# Substitutions in a minibinder against a YdhG-like protein

The surface this binder covers is a stretch of strands and loops, rich in lysine and arginine, with an exposed tryptophan and a patch of small and polar residues. It belongs to a YdhG-like domain-containing protein from Halobacteriovoraceae, and the sequence may be just one domain of it. Every structure and effect described here is calculated, not measured.

Target: MKMKDLFKHYPSEVRKRLLELRQLILSVAAKTDGVGEIEECLKWGELSFVTSQTKSGSTIRIDWKQRDPNHYHLYVNCQTKLISIFKEIYPDDFEYGGSRSLSLPLKKRLPKGKLSKCIEIALTYNLKNYKNFFNL

Starting binder, 94 residues: MVDSIEYKGKTISIGFSAIIDGYELLLIAPDNEPDRLYMELLLKNKNGKPVADLRLDVYKDGEVEAVVDFFKGKEKEISEEEAKEIAKKFLELV

The two are predicted to dock like this:
């Protein structure tokens, strides 16, 4: 997968935001012990970040949809508790959808601090603590 | 995390399957998105072998979008158009 070809058919401001989000995900992965090298691939046309080397986390995906042109999205596996965990930590900071989506307004700056924590949790989800976050 | 979704007054749960044109579609993961019903499906051929992963998005306005990712080496077994049509027929059977 070639970085310069990522999102090339999207509007330029969308492409800028998705590339910023991509770099944030890769930066968090590099700084987080136990995550290892990230495999980037496309799944259903969405850029995906897989902890294939360590299996430390759940797959993150990012994309933009023409049907919701003013937002771009970070997606997680809907069969995890990740969105519920994010809502507990940051109840008022992000727009959440269902069990898999965290939506970001296109026109606002990427909120790197809080979003980095969400990314870290996703990338370390299979480490023992997060599956039992709610003592469930 | 959800184990099921509601579609046309019926509950569709993980593991629901249907046979369409000799292919089996199996619901792997459903979700209720704000603007759509989201479904991950596994497509199997007549011999029970996985052929593709599919996503179905059913929007509030009734529009249905399907996206197909074939497993390696399975791209010639069925066309992308045929796989999408099978996925849409799956919704008709629910």
């Amino acid at each position: 997968m070639k970085m310069k070809d990522l999102f090339k058919h999207y509007p330029s401001e969308v492409r800028k935001r998705l590339l910023e989000l991509r770099q944030l995900i890769l930066s968090v992965a590099a700084k987080t012990d136990g995550v290892g090298e990230i495999e980037e691939c496309l799944k259903w046309g969405e850029l995906s970040f897989v902890t294939s080397q360590t299996k430390s986390g759940s797959t993150i995906r990012i994309d933009w949809k023409q049907r919701d042109p003013n937002h771009y999205h970070l997606y997680v596996n809907c069969q995890t508790k990740l969105i519920s965990i994010f809502k507990e930590i940051y109840p008022d900071d992000f727009e959440y959808g269902g069990s898999r989506s965290l939506s970001l307004p296109l026109k606002k700056r990427l909120p790197k601090g809080k979003l980095s924590k969400c990314i870290e949790i996703a990338l370390t989800y299979n480490l023992k603590n997060y599956k039992n976050f709610f003592n469930l | 995390m959800v184990d099921s979704i509601e579609y046309k007054g019926k509950t569709i749960s993980i593991g629901f399957s249907a046979i369409i044109d000799g292919y089996e579609l199996l619901l792997i993961a459903p979700d209720n998105e704000p603007d759509r019903l989201y479904m991950e499906l596994l497509l199997k051929n007549k011999n029970g072998k996985p052929v593709a992963d599919l996503r179905l998005d059913v929007y509030k306005d009734g529009e249905v979008e399907a996206v197909v990712d074939f497993f390696k080496g399975k791209e010639k077994e069925i066309s992308e158009e045929e796989a999408k049509e099978i996925a849409k027929k799956f919704l008709e059977l629910v």

In the starting model, binder residues E40, D53, R55, V67 and D69 gather around the target's W44, while D31 lies against the target's C78, G98 and S99. Binder carboxylates pair with the target's K43, R67 and R100, and the binder's N-terminus meets Q79. Substitutions always refer to the binder, and each trial is compared with the working design, the best one so far.

## Trial 1

M1P + R36L is predicted to improve binding greatly. Binder R36 sat near the target's R100, and the leucine, which makes no lasting contact, removes that pairing of positive charges. P1 rests against the target's Q79 as methionine did, but gives up a backbone hydrogen bond to S99. Relief of repulsion is a plausible explanation, although the two changes cannot be separated. Both enter the working design.

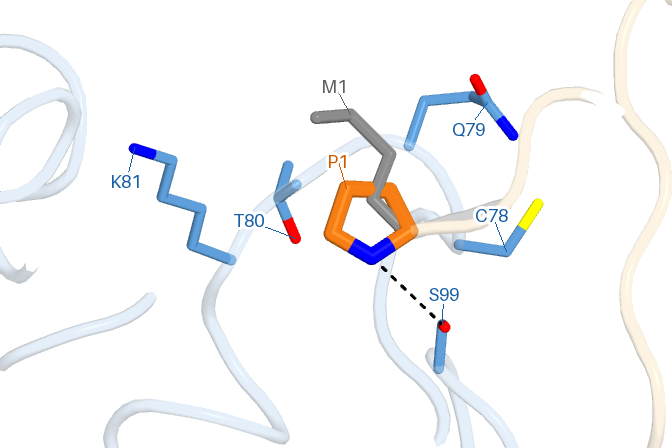
M1P beside the target's Q79 and S99, with the old side chain gray, the new one orange and target residues blue. Only one of the repeated predictions is pictured each time, with dashes for its possible hydrogen bonds; the text follows the consensus of the predictions, so the two can differ.

## Trial 2

P30R + E33P + Y59F is strongly disfavored by the calculation, which cannot place the variant reliably. Binder E33 formed a salt bridge with the target's R100, and proline both removes that charge and fits poorly in a strand. Arginine at 30 adds positive charge near the target's C78 and Q79, while Y59, against the target's R67, loses its hydroxyl. Any of these could contribute.

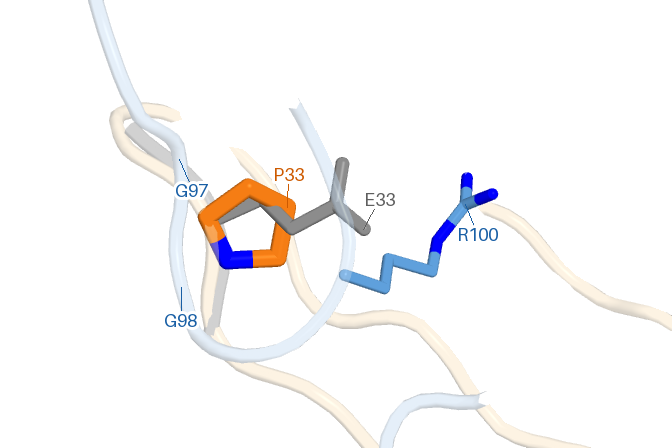
E33P near the target's G97, G98 and R100, with the variant laid onto the earlier pose.

## Trial 3

With V2A + D31S + R55E, the design is expected to be a much weaker binder, and its position on the target becomes uncertain. Binder D31 hydrogen-bonded to the backbone of the target's S99 and R100, a job the shorter, neutral serine may do poorly. Binder R55 lay against the target's W44 and paired with E46, which a glutamate would probably repel. V2 bonded to the target's Q79 through its backbone, which alanine retains.

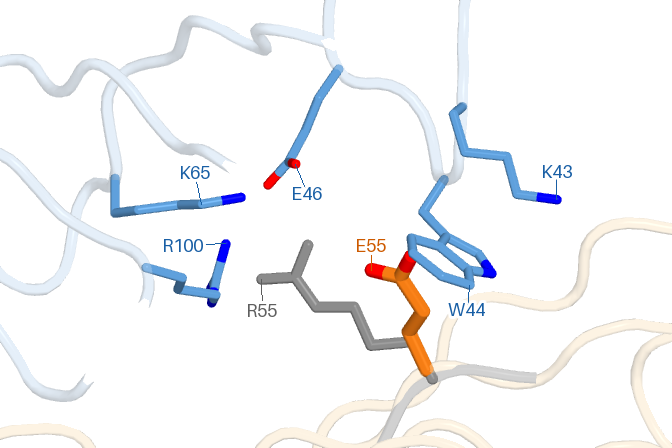
R55E among the target's W44, E46, K65 and R100, superimposed on the earlier pose.

## Trial 4

D31N + E63R gives a far poorer predicted binder, with no dependable binding mode. Asparagine has nearly the shape of aspartate, but replaces an oxygen that can accept backbone hydrogen bonds from the target's S99 and R100 with a donor group. Binder E63 formed a salt bridge with the target's R67, so arginine there could turn attraction into repulsion.

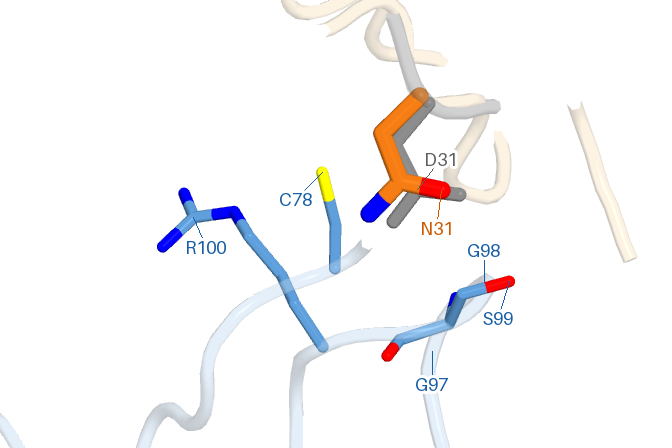
D31N beside the target's C78, G98, S99 and R100, overlaid on the earlier pose.

## Trial 5

P1S + D3S + I14T is predicted to impair binding severely. Binder S1 moves from the target's Q79 to C78 and makes backbone hydrogen bonds with C78 and S99. Meanwhile V2 loses its bond to Q79, and positions 3 and 14 lose their glancing contact with it. The new bonds seem a poor exchange for the hold on Q79, though D31 and D53 also loosen their packing against the target.

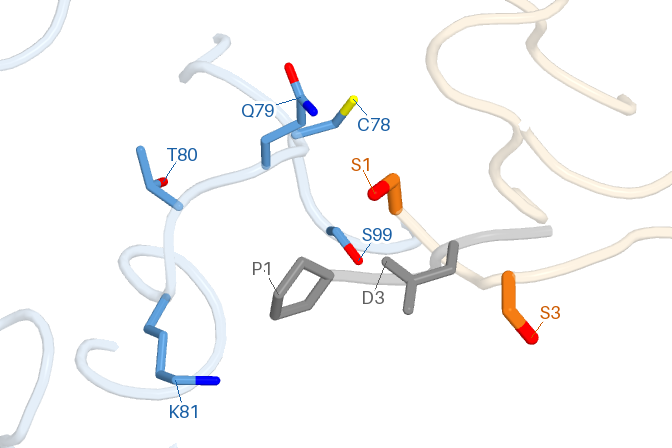
P1S and D3S next to the target's C78, Q79 and S99.

## Trial 6

The calculation heavily disfavors E63N + D69E. Binder N63 only brushes the target's R67, where glutamate made a salt bridge. E69 keeps the contact and backbone hydrogen bond with the target's W44, but loses its packing and salt bridge with K43, perhaps because the longer side chain overshoots. Weakened pairing with both basic residues could account for the result.

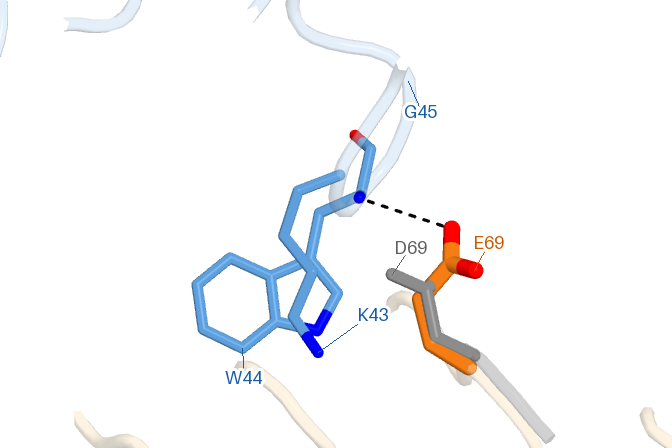
D69E beside the target's K43 and W44.

## Trial 7

E40I + E65K is expected to bind far more weakly, and no reliable complex emerges. Binder E40 lay against the target's W44, while E65 just grazed the target's R67. Isoleucine might seem a good partner for tryptophan, but together these substitutions remove two acids and add a base opposite an already basic surface.

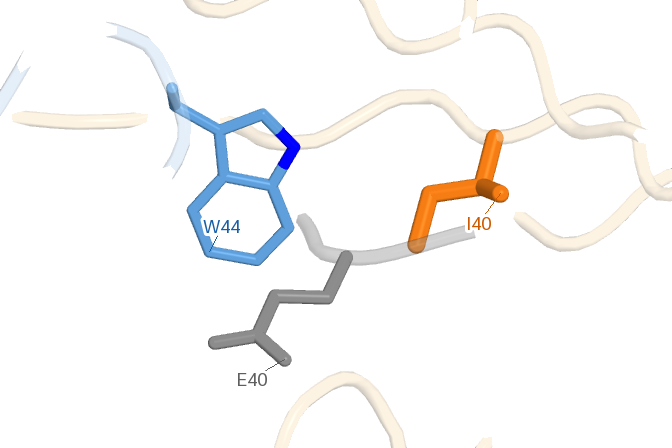
E40I against the target's W44, with the variant placed in the earlier pose.

## Trial 8

P1M + N32E + D53N makes a much poorer predicted binder. Methionine recovers its backbone bond to the target's S99, and position 32 stays peripheral, near G98. Binder N53 touches the target's W44 but no longer engages K43, and D69 loses its salt bridge to that lysine too. Leaving K43 without these partners is a likely cost.

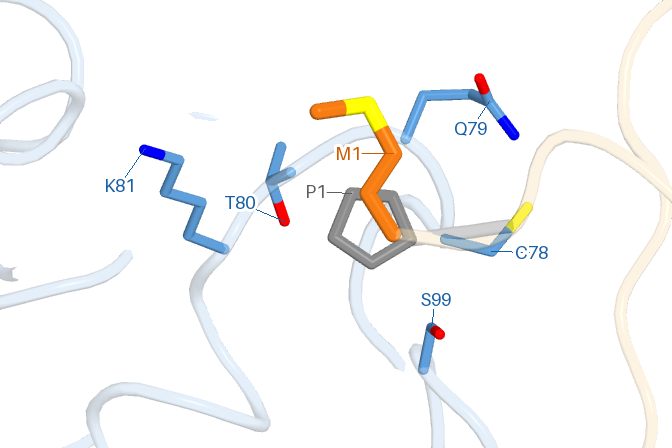
P1M alongside the target's Q79 and S99.

## Trial 9

For Y59R + D69Y, the prediction is a large loss of binding, without a trustworthy pose. Binder Y59 lay against the target's R67, where an arginine would bring like charges together. Tyrosine at 69 replaces a compact carboxylate that paired with the target's K43 and hydrogen-bonded to the W44 backbone.

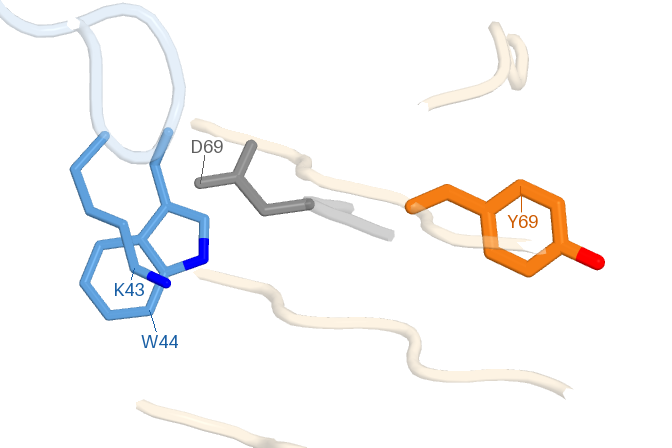
D69Y near the target's K43 and W44, superimposed on the earlier pose.

## Trial 10

A29P + P30F is sharply disfavored, and the model cannot settle on a placement. Binder A29 sat against the target's Q79, with P30 at the fringe of C78 and Q79. Proline at 29 may distort the strand that also carries D31, or phenylalanine may be too bulky for its position.

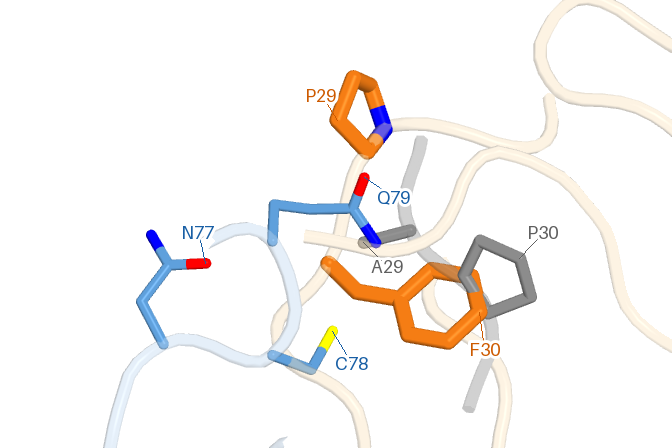
A29P and P30F beside the target's N77, C78 and Q79, overlaid on the earlier pose.

## Trial 11

D31R + R55V is predicted to impair binding greatly, leaving the arrangement of the complex unresolved. Arginine is long and positive, an unlikely replacement for the aspartate tucked against the target's S99 and R100 backbone. Valine at 55 cannot form the salt bridge with the target's E46 and offers less surface to W44.

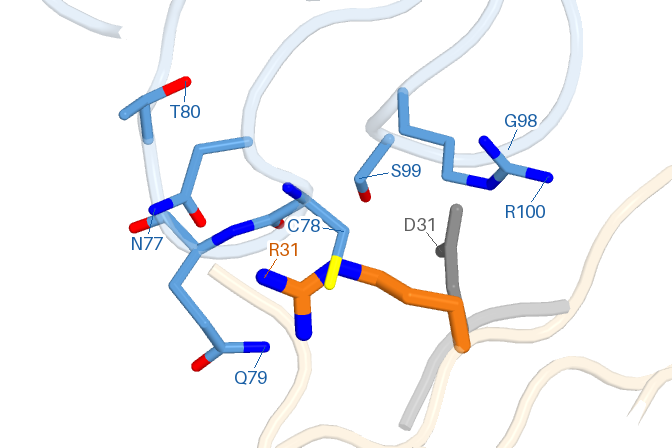
D31R near the target's C78, G98, S99 and R100, with the variant set in the earlier pose.

## Trial 12

I20V + I28T + V67F yields a better predicted binder. Positions 20 and 28 make no persistent target contact before or after. Binder F67 meets the target's W44 as valine did, and its broader aromatic face may suit the indole better. Binder D57 gains a salt bridge to the target's K65, while D69 loses its contacts with W44. Phenylalanine is the most direct explanation, but indirect effects of the other two remain possible. All three are carried forward.

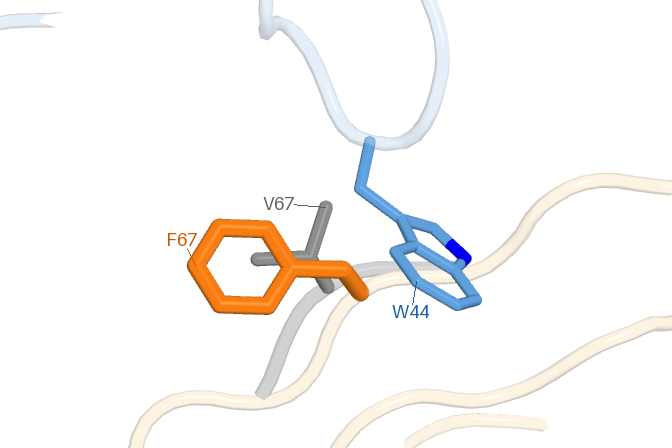
V67F against the target's W44.

## Trial 13

Y38R + Y59D is expected to be a far weaker binder, one the calculation cannot position with confidence. Binder Y38 lay against the target's C78 and R100, so arginine there puts positive charge beside R100. Aspartate at 59 could in principle pair with the target's R67, but sacrifices the ring that rested against it.

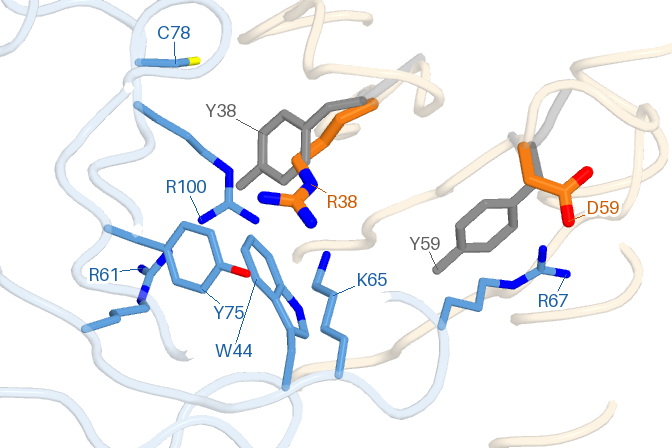
Y38R and Y59D near the target's R67, C78 and R100, laid onto the earlier pose.

## Trial 14

Y38D + D53E + Y59W is disfavored by a wide margin. Binder D38 loses the tyrosine's contacts with the target's C78 and R100. E53 keeps the salt bridge to the target's K43 and the backbone bond to W44, and W59 still lies against the target's R67. Elsewhere, binder R55 and D57 lose their salt bridges to E46 and K65. The missing ring at 38 is a reasonable suspect, though it is not tested alone.

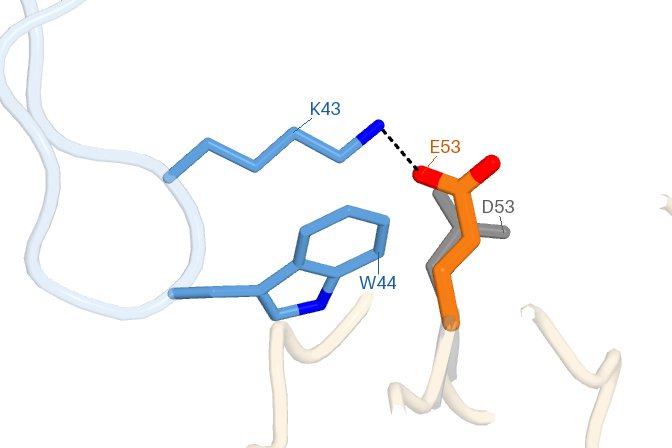
D53E beside the target's K43 and W44.

## Trial 15

P30V + N32S is predicted to improve binding. Both positions stay marginal, 30 near the target's C78 and Q79 and 32 near G98, so their own contacts do not explain the gain. Valine suits a strand better than proline and may let this segment settle differently. Binder D35 gains a salt bridge with the target's R67 and E33 now touches G97, although D57 loses its pairing with K65 and D31 its side-chain bond to S99. The working design takes both substitutions.

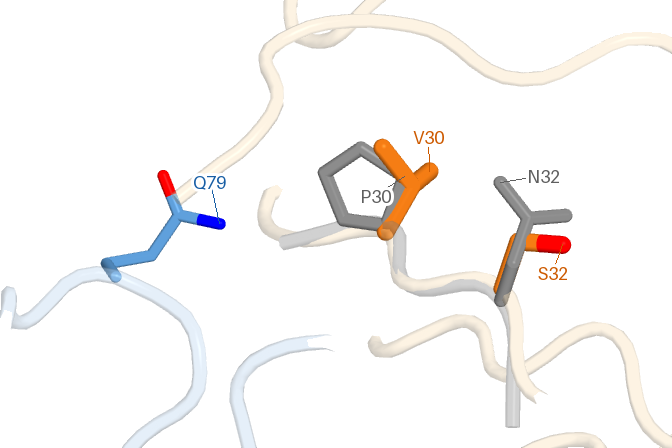
P30V and N32S, with the target's Q79.

## Trial 16

E40K + D53N + D69L produces a much poorer predicted binder with no well-defined pose. All three original carboxylates faced the target's K43 or W44. Neutralizing two and reversing the third probably spoils the charge match around K43, and leucine cannot reproduce the side-chain hydrogen bonding of D69.

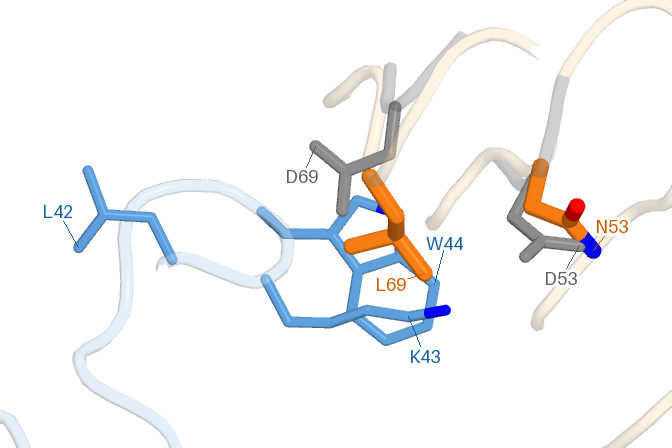
D69L and D53N near the target's K43 and W44, superimposed on the earlier pose.

## Trial 17

The calculation strongly disfavors V30T + R55K and finds no convincing placement. Threonine keeps the branched shape of valine at the edge of the target's C78 and Q79. Lysine keeps the charge of binder R55, but lacks the flat guanidinium group that can lie against the target's W44 while pairing with E46. Shape may therefore matter at 55, though threonine could share the blame.

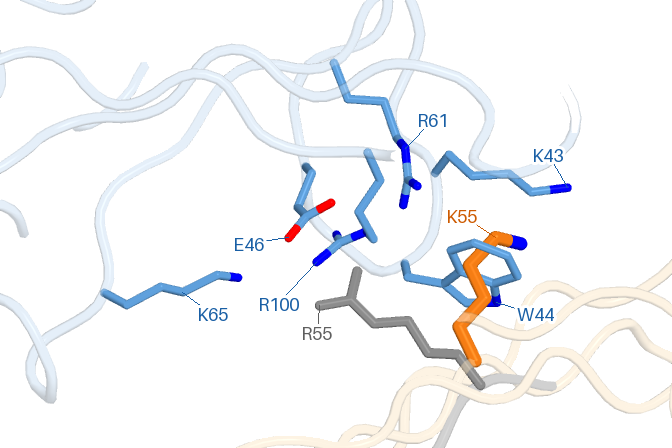
R55K among the target's W44, E46, R61, K65 and R100, overlaid on the earlier pose.

## Trial 18

P1M + F67Y is expected to be a weaker binder. Binder P1 by now touches the target's Q79, T80 and K81, whereas methionine reaches only Q79. Binder Y67 still meets the target's W44, but A29 loses contact with Q79 and D35 its salt bridge with the target's R67. Either the smaller N-terminal footprint or the added hydroxyl could be responsible.

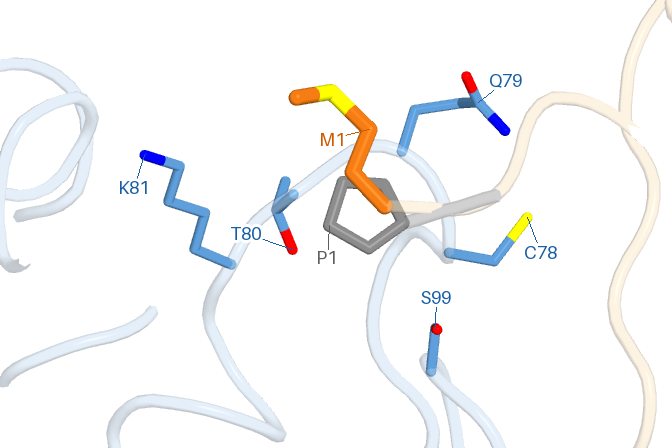
P1M beside the target's Q79, T80 and K81.

## Trial 19

D3K + D69V is predicted to impair binding badly, with no reliable pose. Binder D3 had no lasting target contact, though lysine makes the binder more positive. D69 lay against the target's K43 and W44 and hydrogen-bonded to the W44 backbone, which a valine side chain cannot do.

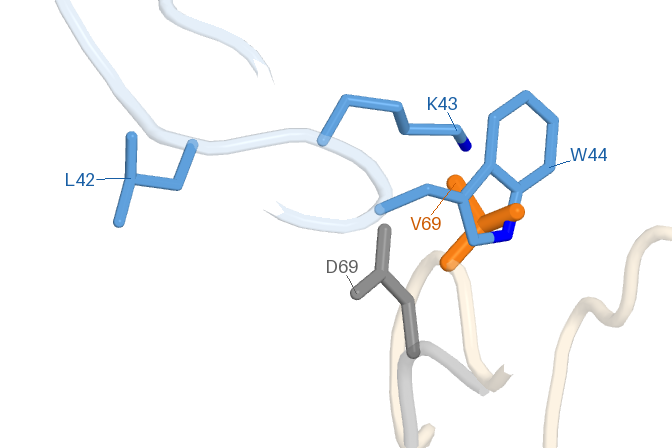
D69V near the target's K43 and W44, with the variant placed in the earlier pose.

## What the target wants

The best design comes from trial 15 and carries M1P + I20V + I28T + P30V + N32S + R36L + V67F. It has a confidently modelled interface and is a far better predicted binder than the start.

Final binder: PVDSIEYKGKTISIGFSAIVDGYELLLTAVDSEPDLLYMELLLKNKNGKPVADLRLDVYKDGEVEAFVDFFKGKEKEISEEEAKEIAKKFLELV

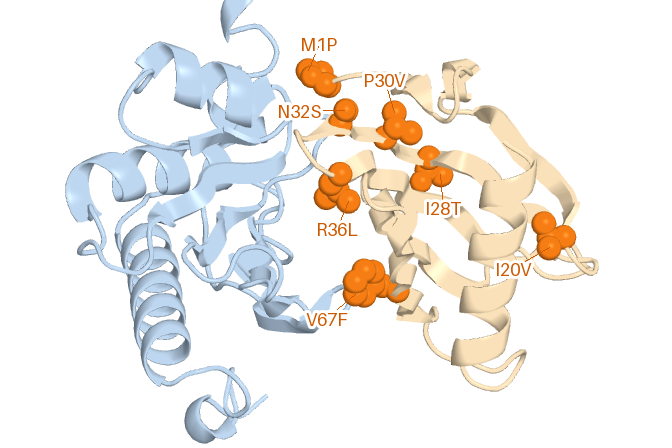
The final complex, with the target pale blue, the binder pale orange and side chains that differ from the start as orange spheres.

Since every trial changes several residues, preferences at single positions are inferences. The predictions favor an acidic binder face: D31 against the backbone of the target's S99 and R100, E33 paired with R100, D53 and D69 beside K43, and D35, D61 and E63 around R67. Around the target's W44 they favor binder E40, F67 and R55, the last a useful positive charge that also reaches E46. Tyrosines at 38 and 59 lie against the target's R100 and R67, while P1, V2 and A29 hold the Q79 loop.

The calculations argue against adding positive charge opposite the target's lysines and arginines, removing the ring at 38, or introducing proline into the strand around D31. Positions 31, 53, 55 and 69 look best left alone, since every variant altering them is strongly disfavored, even when the replacement is chemically similar.